# Shaping a nanobody against an NTF2 domain-containing protein

The target is an NTF2 domain-containing protein from Ecdysozoa, and the sequence shown may be just one domain of it. The site is mostly helical, bordered by loop and strand residues.

Target sequence: MNFNPNFEEIGNAFIQHYYSKFDVQDPAARSSGLSDLYDPMNSYMTFEGVQVKGRDSILQKFAALPFRMIQRAITKTDCQPLPDGSILVAVIGQLKVVSFSF

Starting nanobody (VHH): EVQLVESGGGLVQTGGSLRLSCTASGSISGFNILGWYRQVPGTQYELVAGITSDGRTNYEDSVKGRFTISRDNAKNTLYLQMNSLKPEDTGMYYCAGINFFKLSISWGQGTQVTVSS

Structure prediction before any mutation:
């Protein structure tokens, strides 16, 4: 068992960093800013019940989102250290988006 | 392996200013987040200000408008400009660098800031 004693500081900092890259107006900037945060083969993302696997597929999904502006209010961030030294983070909040209309 | 060393702390009167510096022994580009934390006696560490590698900043509510975090990548140095200091800002201030891929924090040894009435 190798629990990370700094799990809360790292987890909270990661969430702030992650959404600073996600909550941008430019879809290309979103994809480039998030690229290093996903594993090429083994990252998974589920959106509206549909699972996507791998960095490239996940970033393509984020680039295709029609969001013109994102407003995010995080209610809670909860960090849990895991026995392998990894960190599980649960985030609950509210999201308001303005999308393109054609 | 990157060592962080703080300087610039001291005793100052209410309303005064201090500038903290944090110098790294190597490149700070390997950190995803650089930040200043503080500990008031009898409390846990709290994040005062953070700055990402691309320059985005965040601040604790109680210091917004008074403190400014900045970085100089050429000098491998992180700064905290503290203006309009209050006795409540008294504490030990630590520079920290976070690497999300290694899940690690590099901590400085701290510099004392004391704000007198």
């Amino acid at each position: 068992m190798n629990f990370n004693p700094n799990f809360e500081e790292i987890g909270n900092a990661f969430i702030q960093h992650y959404y600073s890259k996600f909550d941008v107006q430019d879809p290309a900037a979103r994809s480039s800013g998030l690229s290093d945060l996903y594993d090429p083969m083994n990252s998974y993302m589920t959106f509206e019940g549909v699972q996507v696997k791998g960095r490239d597929s996940i970033l393509q999904k984020f680039a295709a989102l029609p969001f013109r502006m994102i407003q995010r209010a995080i209610t809670k961030t909860d960090c849990q250290p895991l026995p392998d030294g990894s960190i599980l983070v649960a985030v609950i909040g509210q999201l308001k988006v303005v999308s393109f209309s054609f | 392996e990157v060592q962080l060393v703080e300087s610039g702390g001291g005793l100052v009167q209410t309303g005064g200013s201090l500038r903290l510096s944090c110098t790294a022994s190597g490149s700070i580009s390997g950190f995803n987040i650089l930040g200043w934390y503080r500990q008031v006696p009898g409390t846990q560490y709290e994040l005062v200000a953070g700055i990402t590698s691309d320059g985005r900043t965040n601040y604790e509510d109680s210091v917004k408008g008074r403190f400014t975090i900045s970085r100089d990548n050429a000098k491998n140095t992180l700064y905290l400009q503290m203006n309009s200091l209050k006795p409540e800002d008294t504490g030990m201030y630590y520079c920290a660098g976070i690497n999300f891929f290694k899940l690690s924090i590099s901590w400085g040894q701290g510099t004392q800031v004391t704000v007198s009435s």

All structures and binding outcomes here come from computation, not measurement. Residues are numbered sequentially along each chain, not by an antibody scheme. Each variant makes substitutions in the binder and is compared with the reference, the best design up to that point.

## 1. I105->M

Q: What happens when I105->M puts an unbranched side chain in CDR3?

A: Computed binding goes up. Isoleucine rests against target N6 and I10, and methionine keeps both contacts while also reaching target E9. Its longer, more flexible chain probably follows this surface better. The variant becomes the reference.

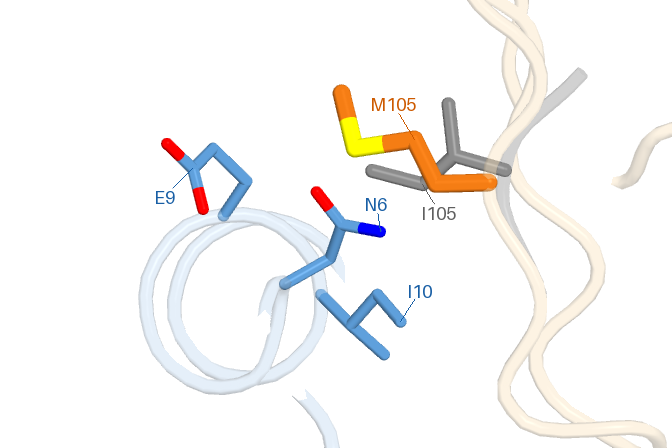
I105->M is shown with the old side chain in gray, the new one in orange, and target N6, E9 and I10 in blue. Throughout, dashed lines are the polar contacts of just the one model drawn; some don't hold up in repeat predictions, and the text doesn't count them.

## 2. T52->D

Q: How does adding an acid to CDR2 with T52->D affect the complex?

A: It is predicted to stabilize the complex. Threonine has no lasting target contact, while aspartate grazes target H17 and S20. Such light contact explains little, though attraction to the nearby positive target K21 may contribute. D52 is carried forward.

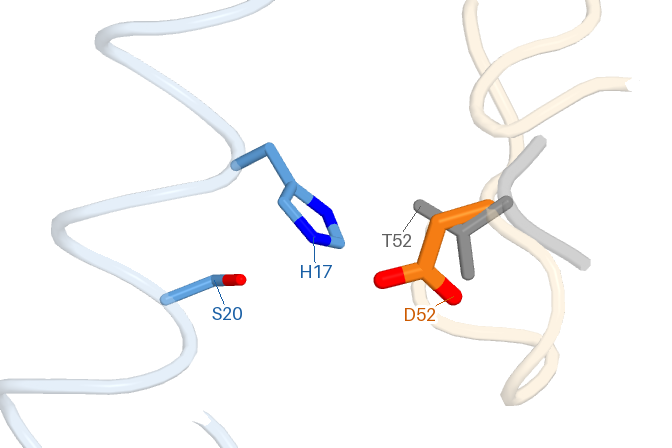
T52->D is shown with target H17 and S20.

## 3. I33->V

Q: What follows from shortening a CDR1 side chain with I33->V?

A: Predicted affinity increases. Isoleucine leans on target H17, whereas valine, one carbon smaller, makes no consistent contact. The contacts do not explain the gain. V33 joins the reference.

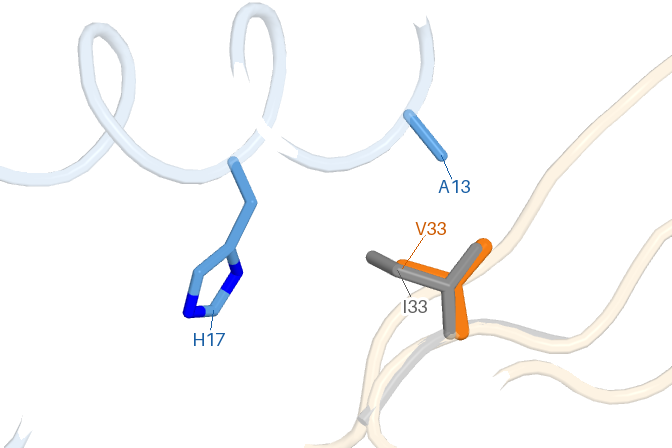
I33->V appears beside target A13 and H17.

## 4. F100->L

Q: What does removing an aromatic ring from CDR3 with F100->L do?

A: Computed binding stays about the same. Leucine sits against target A13, F14 and H17 just as phenylalanine does, suggesting that a suitably shaped hydrophobic group can stand in for the ring. The reference keeps F100.

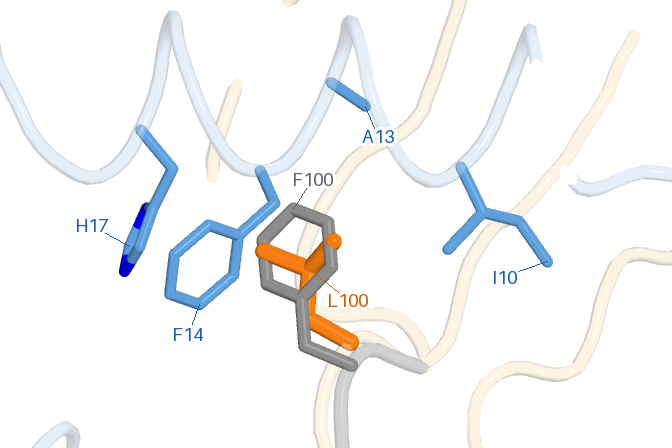
F100->L is drawn with target I10, A13, F14 and H17.

## 5. F100->N

Q: How does a polar amide fare at the same position, with F100->N?

A: Predicted affinity decreases sharply. Phenylalanine covers target A13, F14 and H17, but with asparagine the binder cannot be placed reliably, so its contacts are unknown. A small polar group is probably a poor match for this largely nonpolar patch. F100 stays.

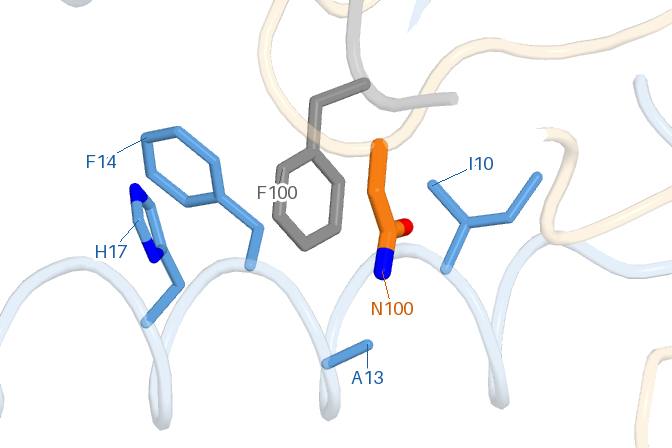
F100->N is shown with target I10, A13, F14 and H17.

## 6. D52->Y and L103->Q

Q: What comes of pairing D52->Y in CDR2 with L103->Q in CDR3?

A: The modelled interaction is essentially unchanged. Where aspartate only brushes target H17 and S20, tyrosine lies against H17 and hydrogen-bonds to the backbone of target A13. Glutamine retains leucine's backbone hydrogen bond to target N4. Binder R56 also gains hydrogen bonds to target H17 and S20. The added contacts bring no net benefit, and neither substitution is kept.

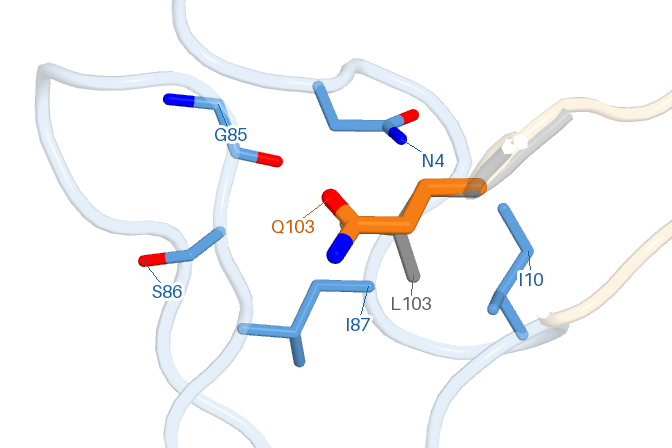
L103->Q appears with target N4, I10, G85, S86 and I87.

## 7. R56->T and F101->R

Q: What happens when R56->T removes an arginine from CDR2 and F101->R adds one to CDR3?

A: The modelled interaction gets stronger. R56 holds a positive charge close to target K21, whereas neutral threonine just skims target S20 and K21. At binder position 101, phenylalanine's contact with target D36 is lost, and arginine finds no stable partner.

Meanwhile, binder V33 and D52 settle against target H17, and D52 forms a salt bridge with target K21. Relief of charge repulsion is a plausible cause, but neither substitution is tested alone. Both enter the reference.

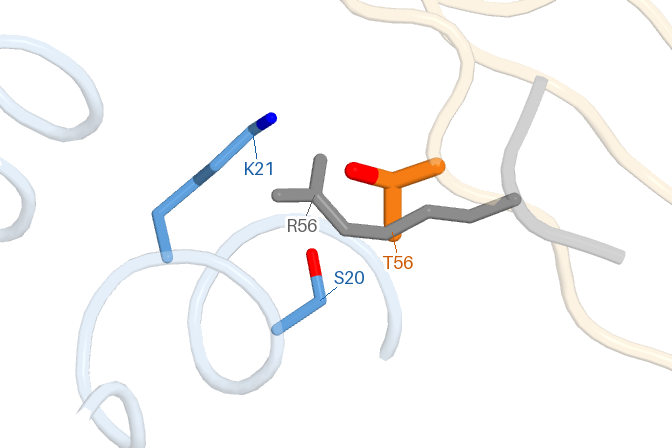
R56->T is drawn beside target S20 and K21.

## 8. I98->F and F100->L

Q: What is the effect of relocating a CDR3 ring through I98->F and F100->L?

A: Computed binding goes down. I98 touches target I10, and phenylalanine extends this to target E9 and A13. L100 keeps the contacts with target A13, F14 and H17, and binder L103 gains one with I10. However, binder framework residue W107 loses its hydrogen bond to target N6 and its packing against E9.

Since F100->L alone makes little difference in an earlier reference, crowding by F98 is the likelier cause, though unproven. Both substitutions are dropped.

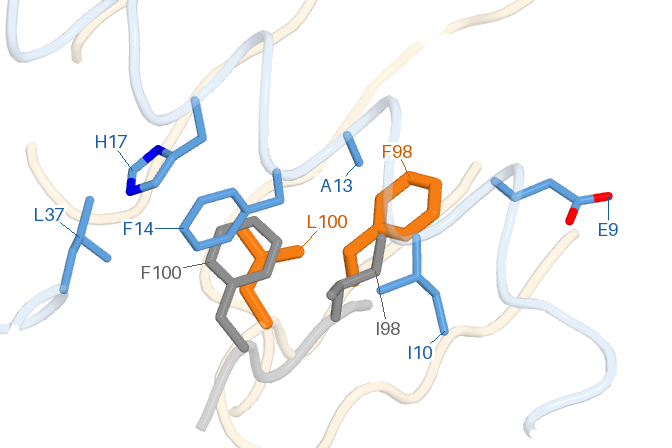
I98->F and F100->L are shown with target E9, I10, A13, F14 and H17.

## 9. D52->K

Q: How does reversing a CDR2 charge with D52->K play out?

A: It is predicted to destabilize the complex severely. Aspartate's contact with target H17 and salt bridge with target K21 give way to a hydrogen bond from lysine to target S20. Binder D54 also loses its salt bridge to K21, and binder V33 leaves H17. Repulsion between the lysines probably unsettles this whole region. D52 remains.

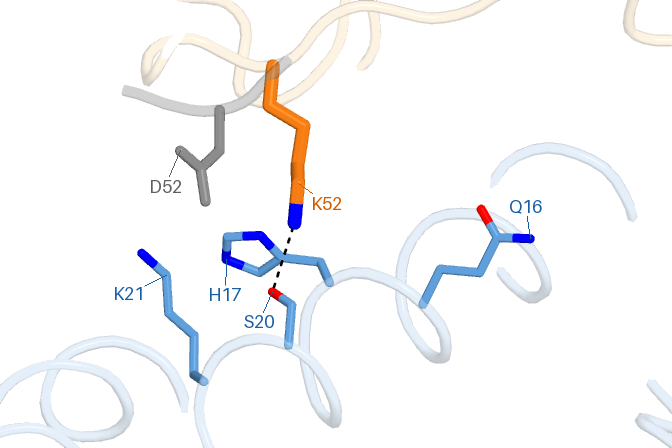
D52->K appears with target Q16, H17, S20 and K21.

## 10. L103->K

Q: What does a positive charge in CDR3, from L103->K, do?

A: It is predicted to be harmless, with no clear gain. The backbone hydrogen bond to target N4 persists, while packing shifts from target S86 and I87 to G85 and S86. A backbone bond needs no particular side chain, which may explain the tolerance. The reference retains L103.

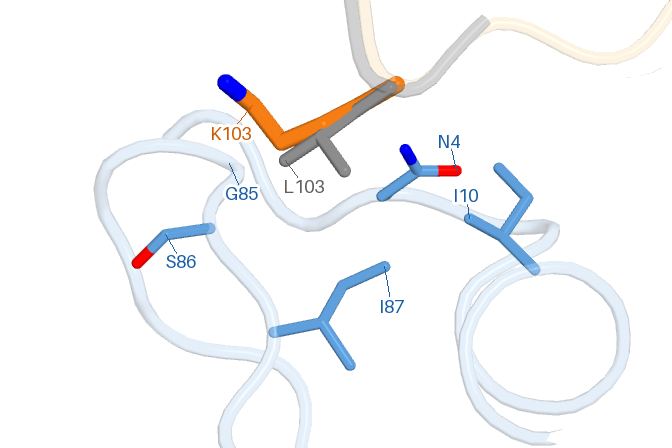
L103->K is drawn with target N4, G85, S86 and I87.

## 11. M105->R

Q: What happens when M105->R places a basic CDR3 residue beside target E9?

A: Predicted affinity decreases. Arginine still lies along target N6 and E9, adding a hydrogen bond to the first and a salt bridge to the second, and binder T56 gains a hydrogen bond to target K21. But methionine's contact with target I10 disappears, as do those of binder W107 with N6 and E9. The new polar bonds apparently cannot repay these losses, and M105 stays.

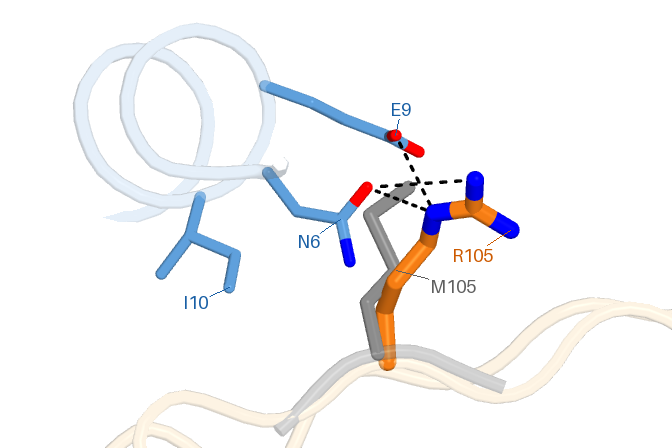
M105->R is shown beside target N6, E9 and I10.

## 12. F100->W

Q: How does a larger CDR3 ring, from F100->W, fare?

A: The modelled interaction gets much weaker. Tryptophan keeps phenylalanine's contacts with target A13, F14 and H17 and adds target I10, while binder T56 gains a hydrogen bond to target K21. These contacts do not account for the drop, though the ring may be too bulky to sit well. F100 is retained.

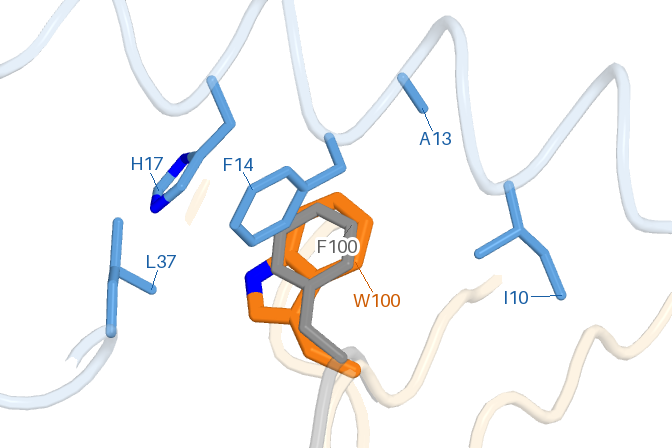
F100->W appears with target I10, A13, F14, H17 and L37.

## 13. S53->N

Q: What follows from trading a hydroxyl for an amide in CDR2 with S53->N?

A: Predicted affinity holds roughly level. Neither residue engages the target consistently, despite lying between the salt-bridging binder residues D52 and D54. The reference is unchanged.

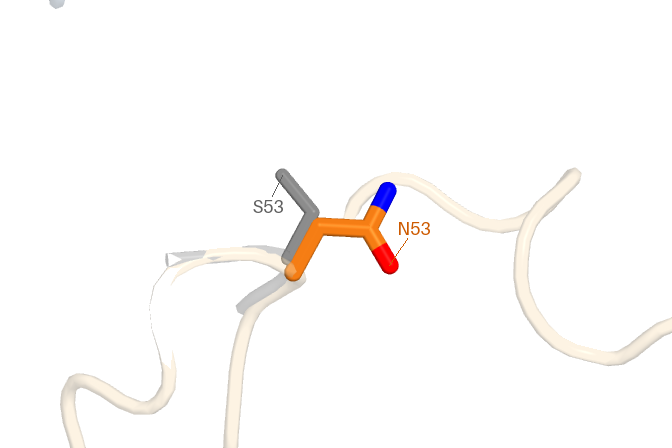
S53->N is shown with no target residue near enough to draw.

## 14. V33->A and F100->I

Q: What do V33->A in CDR1 and F100->I in CDR3 do together?

A: Computed binding goes down steeply. Alanine gives up valine's contact with target H17 and only grazes target A13. Isoleucine keeps target F14 and H17 but loses A13. Binder I98 picks up target E9 and A13, while binder D52 loses both H17 and its salt bridge with target K21.

The smaller side chains may leave the helix poorly covered, but their effects cannot be separated. Neither is kept.

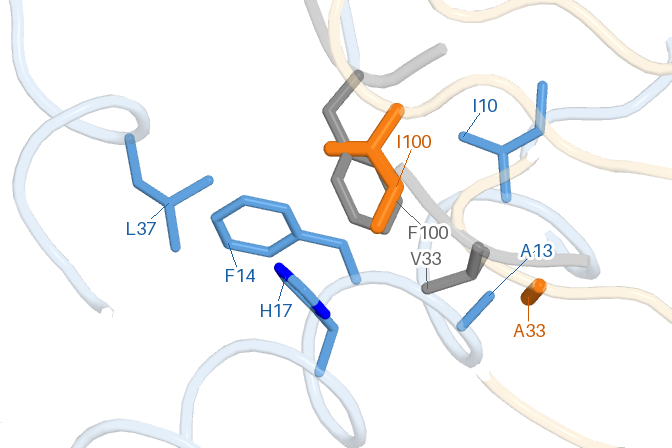
V33->A and F100->I are drawn with target I10, A13, F14 and H17.

## 15. S29->L

Q: What is the effect of adding a hydrophobic side chain to CDR1 with S29->L?

A: The modelled interaction is about as strong as before. Neither serine nor leucine stays in contact with the target, so the added nonpolar surface seems to have nothing to cover. S29 remains.

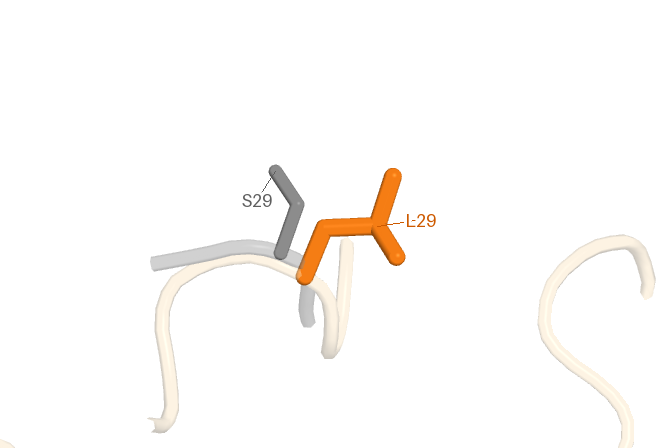
S29->L appears with no target residue close enough to show.

## 16. M105->H

Q: How does a polar ring in CDR3, from M105->H, affect the complex?

A: It is predicted to be very harmful. Like methionine, histidine touches target N6, E9 and I10, and it adds a hydrogen bond to E9. Yet binder W107 loses its hold on N6 and E9, as it does with M105->R. This suggests that position 105 must suit its binder neighbor as well as the target. The reference keeps M105.

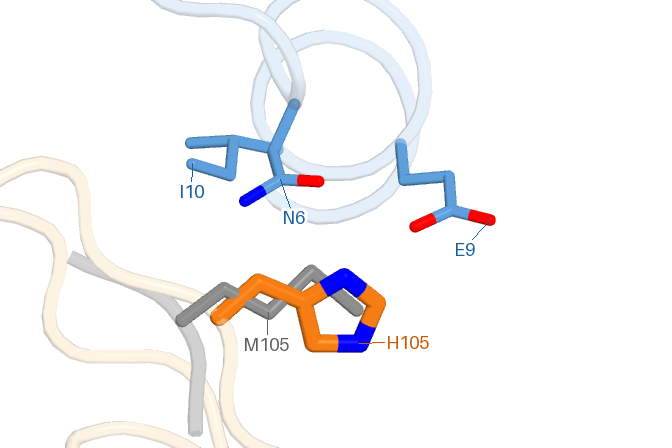
M105->H is shown with target N6, E9 and I10.

## 17. G55->D

Q: What does another acid in CDR2, from G55->D, do?

A: Computed binding hardly moves. Neither glycine nor aspartate makes a lasting target contact, so negative charge in this loop seems to count only where it is well placed. The substitution is not adopted.

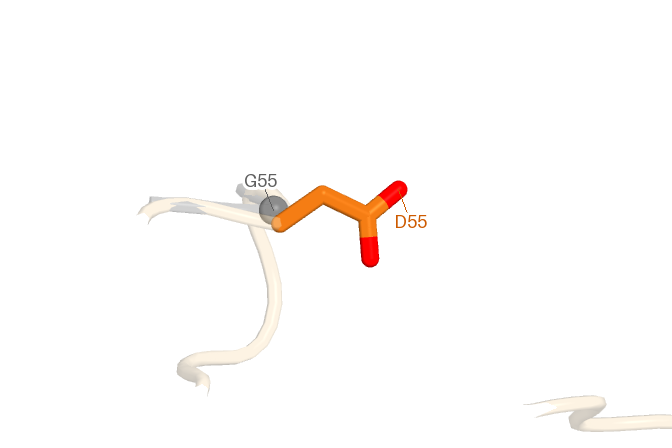
G55->D is shown without target residues, as none is close enough.

## The final design and what the predictions favor

The best design is variant 7, which carries I33->V, T52->D, R56->T, F101->R and I105->M. Its predicted affinity is far higher than that of the starting nanobody, and its interface is modelled with confidence.

Final sequence: EVQLVESGGGLVQTGGSLRLSCTASGSISGFNVLGWYRQVPGTQYELVAGIDSDGTTNYEDSVKGRFTISRDNAKNTLYLQMNSLKPEDTGMYYCAGINFRKLSMSWGQGTQVTVSS

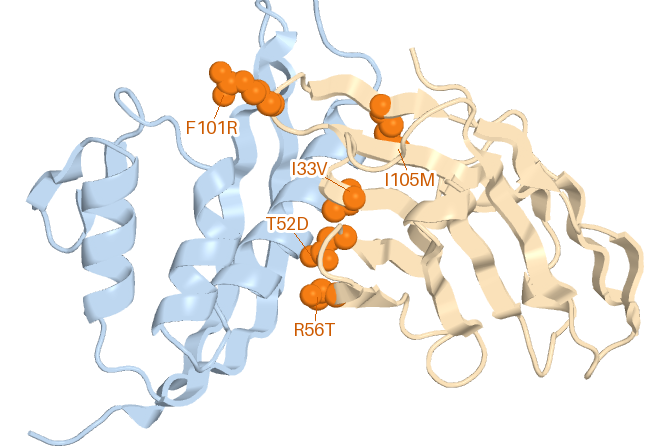
The whole final complex shows the target in pale blue and the binder in pale orange, with side chains that differ from the start as orange spheres.

At the center of the site, the predictions favor a well-fitted hydrophobic residue at binder position 100, against target A13, F14 and H17. Phenylalanine or leucine serves, while asparagine and tryptophan are strongly disfavored. On either side, binder I98 covers target I10 and binder V33 meets target H17. The pairings of F98 with L100 and of A33 with I100 both lower computed binding.

Near target K21, the predictions favor acids at binder positions 52 and 54, although tyrosine at 52 is tolerated in one paired variant. Positive charge is best avoided at 52, and possibly at 56.

Around target N6, E9 and I10, they favor flexible, nonpolar methionine at binder position 105 over isoleucine, arginine or histidine. The binder framework contributes here too, with Y37 and W107 against E9 and W107 hydrogen-bonded to N6. Every variant seen to lose those W107 contacts has lower predicted affinity, even when it gains others.

Binder position 103 makes a backbone hydrogen bond to target N4 and tolerates a polar side chain, while the substitutions tried at binder positions 29, 53 and 55 make little predicted difference.